# Shaping a nanobody around a globin's arginine

An arginine projects from a helix of the globin from Thioalkalivibrio versutus, with acidic side chains and a small hydrophobic patch nearby. This surface is the target for a nanobody binder.

Target sequence: MTPPNVESSYRRCCADASFLARFRLALRAADGQVSGIFDPLSARQQEVMLDASIRAALDFSSGDPQGASRVSEMIHVHGRQGRVPVPPALYPVWLESLIQAVRETDPHWSDALERRWRAQLMPAVDMFVELYLSA

Starting binder: QVQLVESGGGLVQPGGSLRLSCVDSRSSSDYLSSNWYRQAPGKERELVAALRDDGNAIYADSVKGRFTISRDNAKNTVYLQMRDLKPEDTAVYYCNLRLRGSVEDDPWGQGTQVTVSS

Predicted starting complex, target first:
């Protein structure tokens, strides 16, 4: 058997209808600044946006050209000079909230799988934080 | 496999309270999450509340401040305390308990009906 695979885990999580709701609710519960960013959007719109953010981060980390393009677009929107700025401190909160949702919805969750999720997403998190100020 | 029995539902007036119970026939207490869902006629099943393994709870926006999820490990029971009930809370309520290492496809139980009459 191959080692734990984050892409397969993401697909299993997405098969659970509550996955994105859990991610959204955990993120909003963890930091009040998230509420200000998301309040204009319906819950469904928030979940669609969060799913897109997961996809972008995974594509970036895998070297997919679409991932680099999506990350660049996210920086333009969410950077310091963007239309909807996201403070850098929220990206670690984004990561922890996502990991919690994975734990709660992936029937194959393990400590090893969780470590791979973190390792695979950290490059994207670090880049969002670093590029926030470079506008 | 897993057998979850929901109870405590009923007919209640707006503003009333109910406490739902979910008894797990398994003897394990190693839960990743303990969850309540609901499904109104013609709608999809939605997450209402979850008690996570770190002890923190999350709630759907529509019930936050009115509903409280808790667990009594000695009784292997998860509760949903519902207060200030509204007609839009009318639904069948289902529990779902996620065990560490469990296999996918835990079946849904019969649920317990909550009806809030206007």
């Amino acid at each position: 058997m191959t080692p734990p695979n984050v892409e397969s885990s993401y697909r299993r999580c997405c098969a659970d209808a509550s996955f994105l709701a859990r991610f959204r609710l955990a993120l909003r519960a963890a930091d009040g600044q998230v509420s200000g960013i998301f309040d204009p959007l319906s819950a469904r719109q928030q979940e669609v946006m969060l799913d897109a953010s997961i996809r972008a981060a995974l594509d970036f980390s895998s070297g997919d050209p679409q991932g680099a393009s999506r990350v660049s677009e996210m920086i333009h929107v969410h950077g310091r000079q963007g239309r909807v700025p996201v403070p850098p401190a929220l990206y670690p909160v984004w990561l922890e909230s996502l990991i919690q949702a994975v734990r709660e919805t992936d029937p194959h969750w393990s400590d090893a799988l969780e470590r791979r999720w973190r390792a695979q997403l950290m490059p994207a998190v670090d880049m969002f934080v670093e590029l926030y100020l470079s506008a | 496999q897993v057998q979850l029995v929901e109870s405590g539902g009923g007919l209640v007036q707006p503003g009333g309270s109910l406490r739902l119970s979910c008894v797990d026939s398994r003897s394990s207490s190693d839960y990743l999450s303990s969850n309540w869902y609901r499904q109104a006629p013609g709608k999809e099943r939605e997450l209402v509340a979850a008690l996570r393994d770190d002890g923190n709870a999350i709630y759907a926006d529509s019930v936050k401040g009115r509903f409280t999820i808790s667990r009594d490990n000695a009784k292997n029971t998860v509760y949903l305390q519902m207060r200030d009930l509204k007609p839009e809370d009318t639904a069948v309520y289902y529990c779902n308990l996620r065990l560490r290492g469990s296999v996918e496809d835990d079946p849904w139980g019969q649920g317990t009906q909550v009806t809030v009459s206007s």

All structures and binding outcomes here are computer predictions, not measurements. Numbering runs sequentially along each chain, without an antibody scheme. Each variant is made from the running best and compared with it.

## The CDR loops

What does asparagine in place of Arg98 do? This CDR3 arginine hydrogen-bonds to the target's Glu104 backbone and rests against Thr105. The predicted loss is large, and no reliable pose emerges. A long, positive side chain probably suits this acidic neighbourhood better.

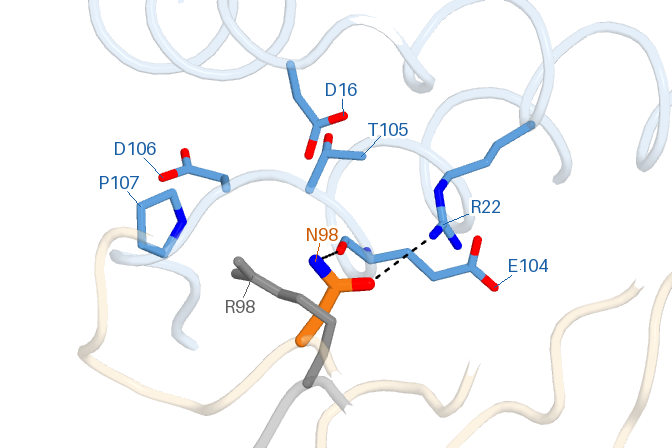
Asparagine (orange) in place of Arg98 (gray), with target residues including Asp16, Glu104 and Thr105 in blue. Throughout, dashed lines are the polar contacts of just the one model drawn; a bond that most other predictions lack is treated as absent in the text.

Does methionine in place of Ser34 matter, when this CDR1 serine has no lasting target contact? The modelled interaction gets stronger, and Met34 is kept. It makes no lasting contact either, but the binder's Arg98 gains a hydrogen bond to the target's Asp106 backbone, suggesting an indirect effect.

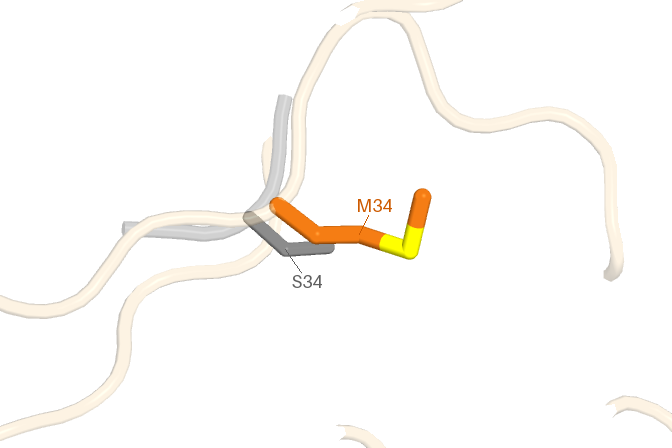
Methionine in place of Ser34, with no target residue close enough to draw.

How about asparagine in place of Ser33, arginine in place of Asn56 and leucine in place of Ile58? Ser33 touches the target's Glu104. In CDR2, Asn56 has no regular partner, while Ile58 lies against the target's Arg22 and Leu25. The predicted effect is strongly negative. The variant finds no dependable pose, and no single replacement can be blamed.

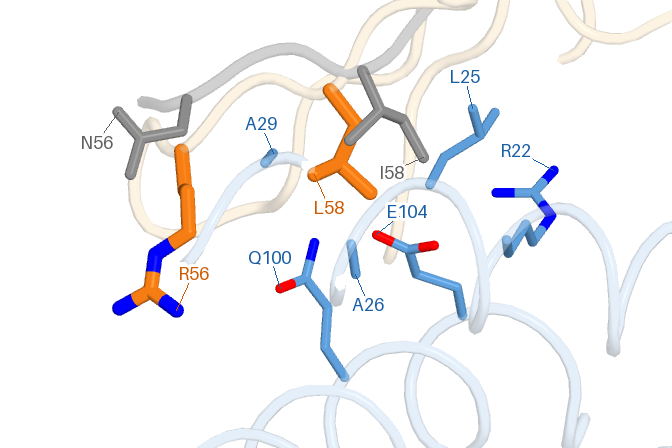
Leucine in place of Ile58 and arginine in place of Asn56, near target Arg22, Leu25 and Glu104.

What if asparagine in place of Ser33 comes with serine in place of Arg52 and proline in place of Asp105? Ser33 and CDR2's Arg52 both touch the target's Glu104, while CDR3's Asp105 has no stable contact. The result is a predicted gain, and all three carry forward.

In a shifted pose, Asn33 meets the target's Arg22 and hydrogen-bonds to its Asp16 and Glu104 backbone. Ser52 stays against target Glu104, and Pro105 grazes target Ala15. The binder's Leu32 moves onto the target's Glu104, Thr105 and Pro107. The new fit may explain the gain, but credit belongs to the set.

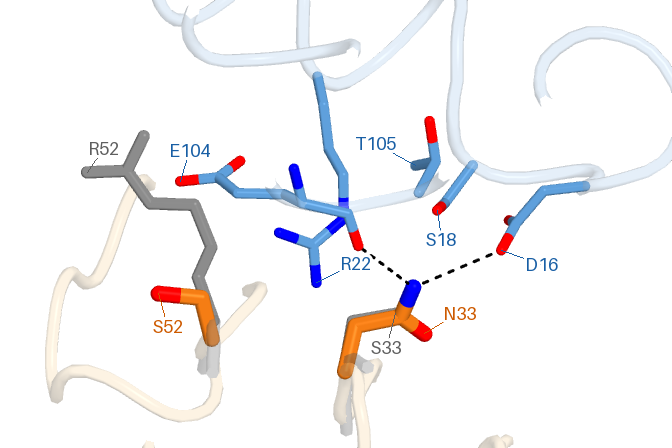
Asparagine in place of Ser33 and serine in place of Arg52, with the old binder overlaid on the new pose near target Asp16, Arg22 and Glu104.

What happens with lysine in place of Leu32, the CDR1 residue now covering target Glu104, Thr105 and Pro107? The modelled interaction gets weaker. Lysine hydrogen-bonds to the target's Arg103 backbone, but the binder's Met34 backbone and Ala50 lose contacts with target Arg22. Those losses may outweigh the additions.

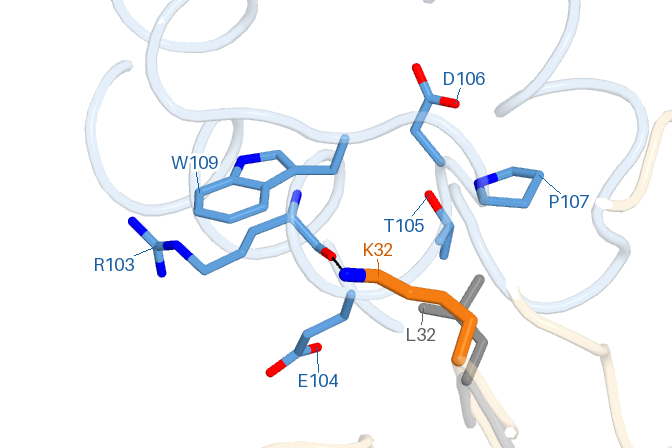
Lysine in place of Leu32, beside target Arg103, Glu104, Asp106 and Pro107.

How does glutamate in place of Arg98 fare, now that the arginine forms a salt bridge with target Asp16? It brings a predicted loss. The binder adopts a different pose, pairing Glu98 with the target's Arg24. As with asparagine, removing the positive charge from an acidic patch is a plausible cause.

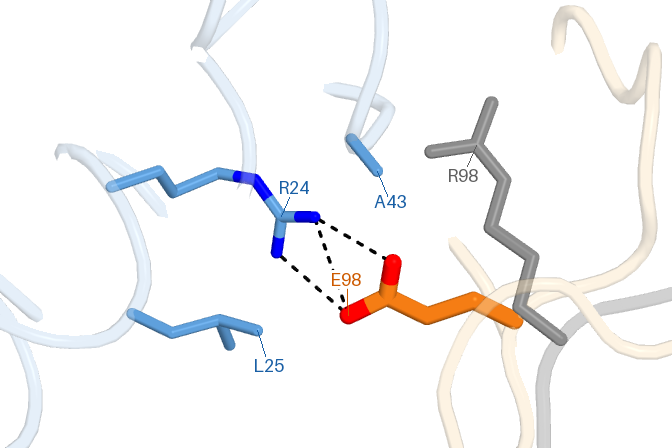
Glutamate in place of Arg98, with the old binder overlaid on the new pose near target Arg24, Leu25 and Ala43.

## Around the target's Arg22 and out to CDR3

What comes of isoleucine in place of Ala50, a CDR2 residue lying against target Arg22? The modelled interaction gets much weaker. Isoleucine still touches the arginine, but hydrogen bonds vanish between the binder's Met34 backbone and target Arg22, and between the binder's Tyr37 and the target's Ser18 backbone. The branched side chain probably crowds this polar network.

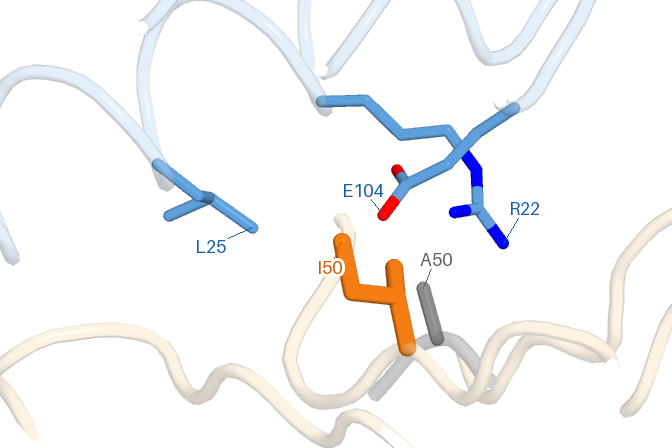
Isoleucine in place of Ala50, near target Arg22, Leu25 and Glu104.

What about leucine in place of Ile58 with aspartate in place of Val103? The isoleucine contacts target Arg22 and Leu25, and the CDR3 valine brushes target Ala15. The predicted effect is about neutral, so neither is kept. Leu58 additionally reaches target Ala26, and Asp103 hydrogen-bonds to target His108, but these contacts bring no clear net benefit.

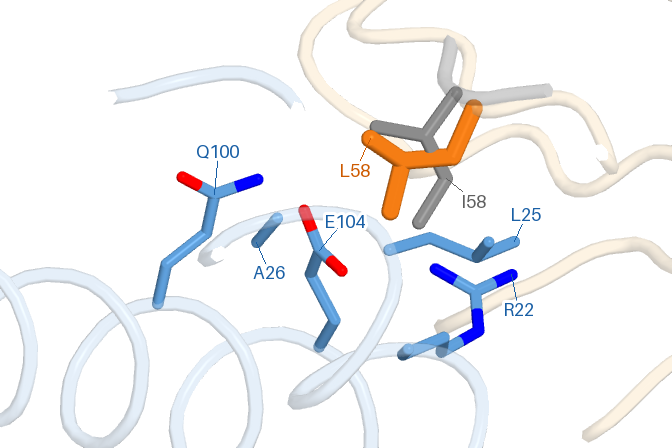
Leucine in place of Ile58, beside target Arg22, Leu25 and Ala26.

How does the binder respond to aspartate in place of Asn33, plus tyrosine in place of both Gly101 and Val103? Asn33 links target Asp16, Arg22 and Glu104, while the two CDR3 residues skim target Pro107 and Ala15. A large predicted loss follows, with no convincing pose. Repulsion between acids or the bulk of the rings could be responsible.

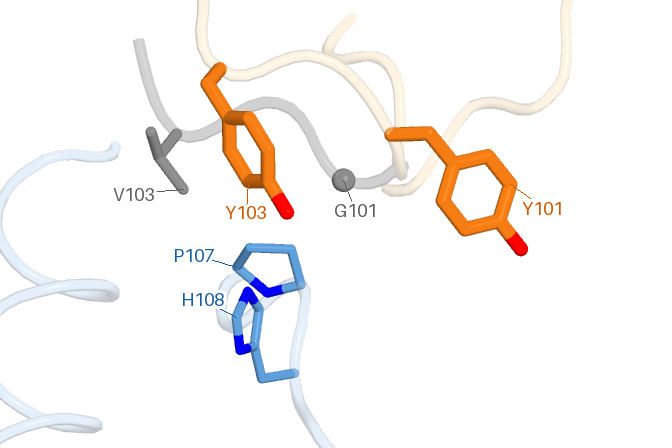
Tyrosine in place of Gly101 and Val103, with the variant overlaid on the earlier pose near target Pro107 and His108.

What follows from aspartate in place of Asn35 and leucine in place of Asn56? These asparagines, in CDR1 and CDR2, hydrogen-bond to target Arg22 and Glu104 respectively. The predicted effect is sharply negative. Asp35 forms a salt bridge with target Arg22 and Leu56 touches target Gln100, but the pose shifts and the binder's Leu32 leaves its patch. Either replacement could be the cause.

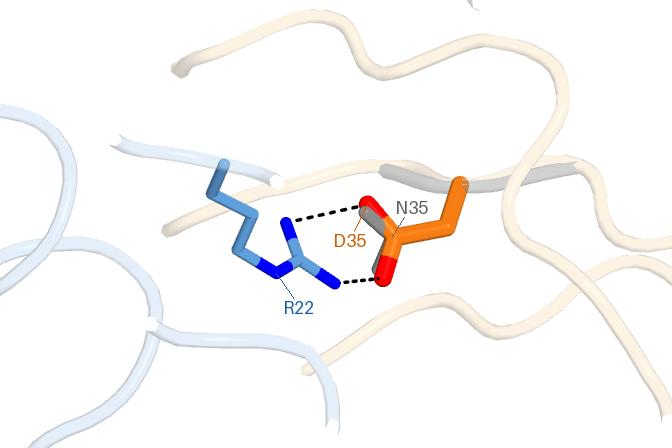
Aspartate in place of Asn35, with the old binder overlaid on the new pose beside target Arg22.

## Between the target's Arg22 and Glu104

What does aspartate in place of Ser52 do, given that the serine sits against target Glu104? The modelled interaction becomes far weaker. Asp52 pairs with the target's Arg103 but also lies close to its negative Glu104, which loses a hydrogen bond from the binder's Asn56. Repulsion likely costs more than the salt bridge returns.

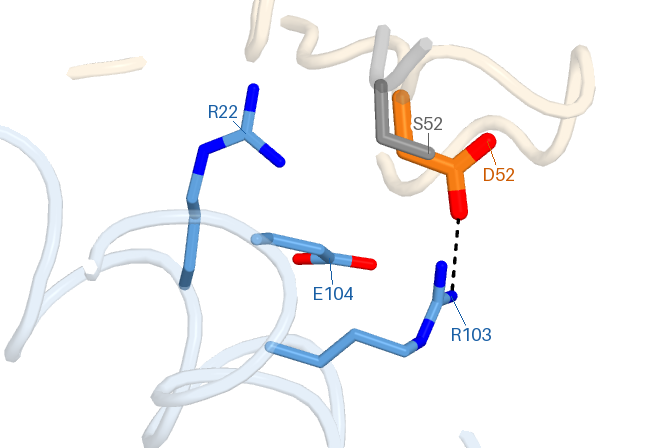
Aspartate in place of Ser52, near target Arg22, Arg103 and Glu104.

And tryptophan in place of Met34, arginine in place of Ile58 and isoleucine in place of Gly101? Met34's backbone bonds to target Arg22, Ile58 meets target Arg22 and Leu25, and Gly101 just reaches target Pro107. The predicted loss is large, leaving no trustworthy pose. Putting one arginine beside another may contribute, though all three replacements add bulk.

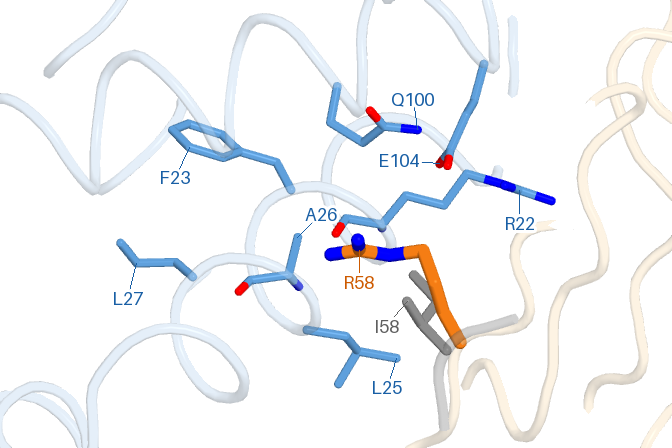
Arginine in place of Ile58, with the variant overlaid on the earlier pose near target Arg22, Leu25 and Ala26.

How do asparagine in place of Leu32 and histidine in place of Asn56 fare together? Leu32 covers target Glu104, Thr105 and Pro107, and Asn56 hydrogen-bonds to that same glutamate. The modelled interaction gets much weaker. With no reliable pose, there are no contacts to show which replacement matters.

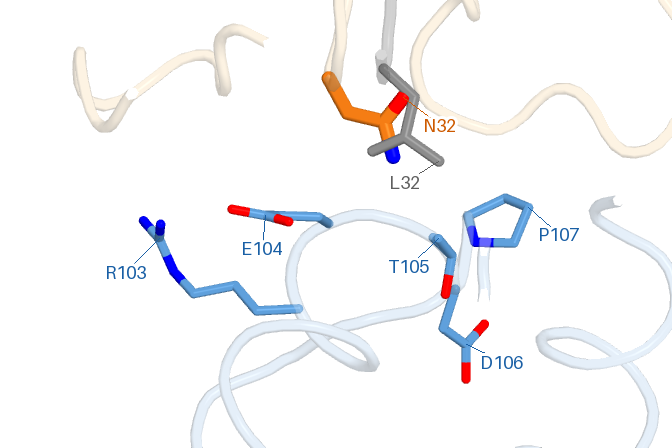
Asparagine in place of Leu32, near target Glu104, Thr105 and Pro107.

What does aspartate in place of Asn35, a hydrogen-bond partner of target Arg22, do alone? Its predicted effect is strongly negative. Asp35 makes a salt bridge with the arginine and bonds to target Ser18, but sits near the like charge of target Asp16. The binder's Met34, Ala50 and Leu51 all lose contacts with the arginine, so a neutral amide seems to fit this network better.

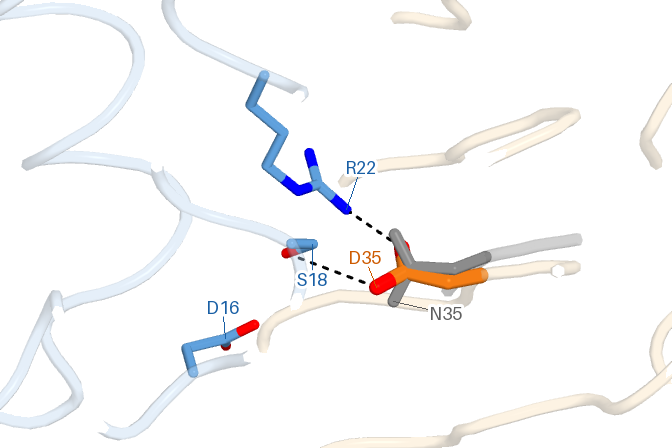
Aspartate in place of Asn35, among target Asp16, Ser18 and Arg22.

## The flanks at the target's Pro107 and Leu25

What about arginine in place of Leu32, against target Glu104, Thr105 and Pro107? This is a large predicted loss. Arginine touches the same residues, so the contacts do not explain it. Together with the lysine result, it suggests that a nonpolar side chain suits this spot better than a positive one.

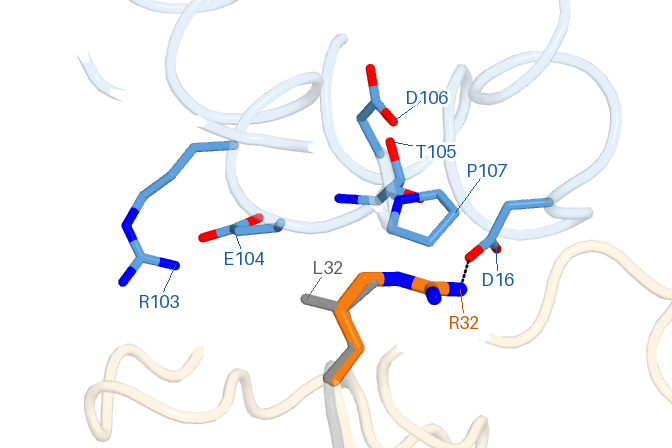
Arginine in place of Leu32, beside target Arg103, Glu104, Thr105 and Pro107.

What if lysine in place of Leu32 is paired with leucine in place of Ile58? The old residues rest on the target's Pro107 and Leu25 flanks, respectively. The modelled interaction is essentially unchanged, and the running best stands. Lys32 bonds to the target's Arg103 backbone, and Leu58 again reaches target Ala26. Since lysine alone is a predicted loss, Leu58 appears to compensate.

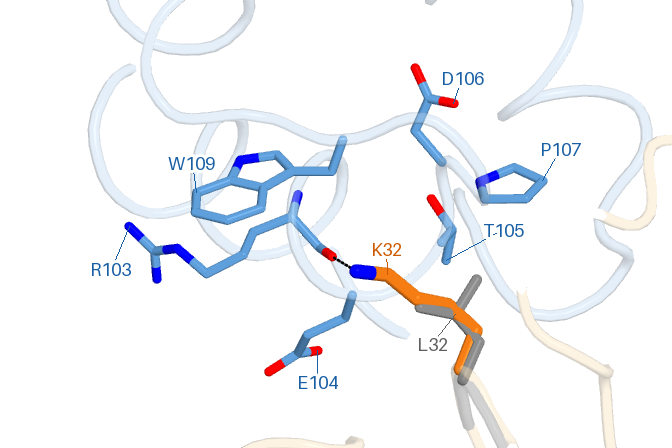
Lysine in place of Leu32, near target Arg103, Glu104 and Pro107.

How does leucine in place of Ile58 fare with aspartate in place of Ser102? The isoleucine lies against target Arg22 and Leu25, and the CDR3 serine grazes target Pro107. The predicted effect is positive, and both are kept. Leu58 adds target Ala26 to its contacts, while Asp102 has no consistent partner. Broader packing may help, although this variant does not separate the two replacements.

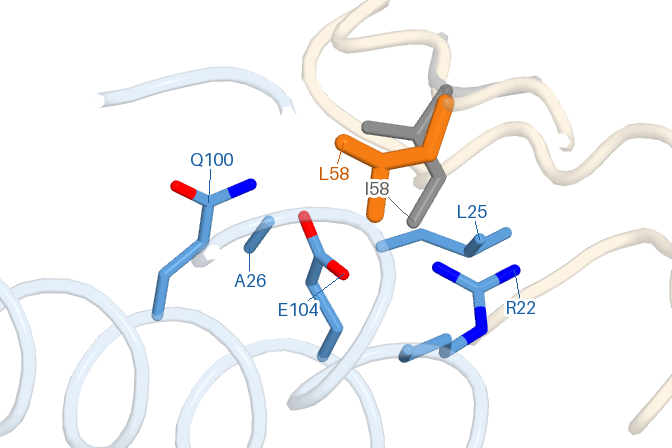
Leucine in place of Ile58, with target Arg22, Leu25, Ala26 and Glu104.

## The whole interface

That variant is the best overall, with a confidently modelled interface and a large predicted gain over the start. It carries Asn33, Met34, Ser52, Leu58, Asp102 and Pro105.

Final binder: QVQLVESGGGLVQPGGSLRLSCVDSRSSSDYLNMNWYRQAPGKERELVAALSDDGNALYADSVKGRFTISRDNAKNTVYLQMRDLKPEDTAVYYCNLRLRGDVEPDPWGQGTQVTVSS

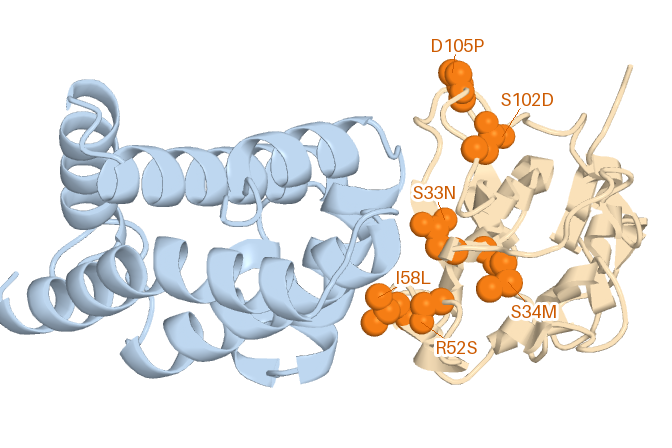
The final complex, with the target pale blue, the binder pale orange and side chains that differ from the start as orange spheres.

The predictions favor a binder that surrounds the target's Arg22 with neutral groups: asparagines at binder positions 33 and 35, backbone hydrogen bonds from 34 and 51, and a small side chain at 50. On the flanks they favor leucines, at 32 against target Glu104, Thr105 and Pro107, and at 58 against target Arg22, Leu25 and Ala26.

Beside the target's Glu104, the best model has the binder's uncharged, polar Ser52 and Asn56. Its salt bridges lie around this centre. A positive side chain is favored at binder position 98, facing target Asp16, while the binder's Asp54 and Asp61, neither of them varied, pair with target Arg103 and Arg28.

The predictions argue against bulk at binder position 50, positive charge at 32, losing the arginine at 98, and acids at 35 or 52. On this mixed surface, an acid at either of those last two positions reaches a target arginine but also lands beside another acid.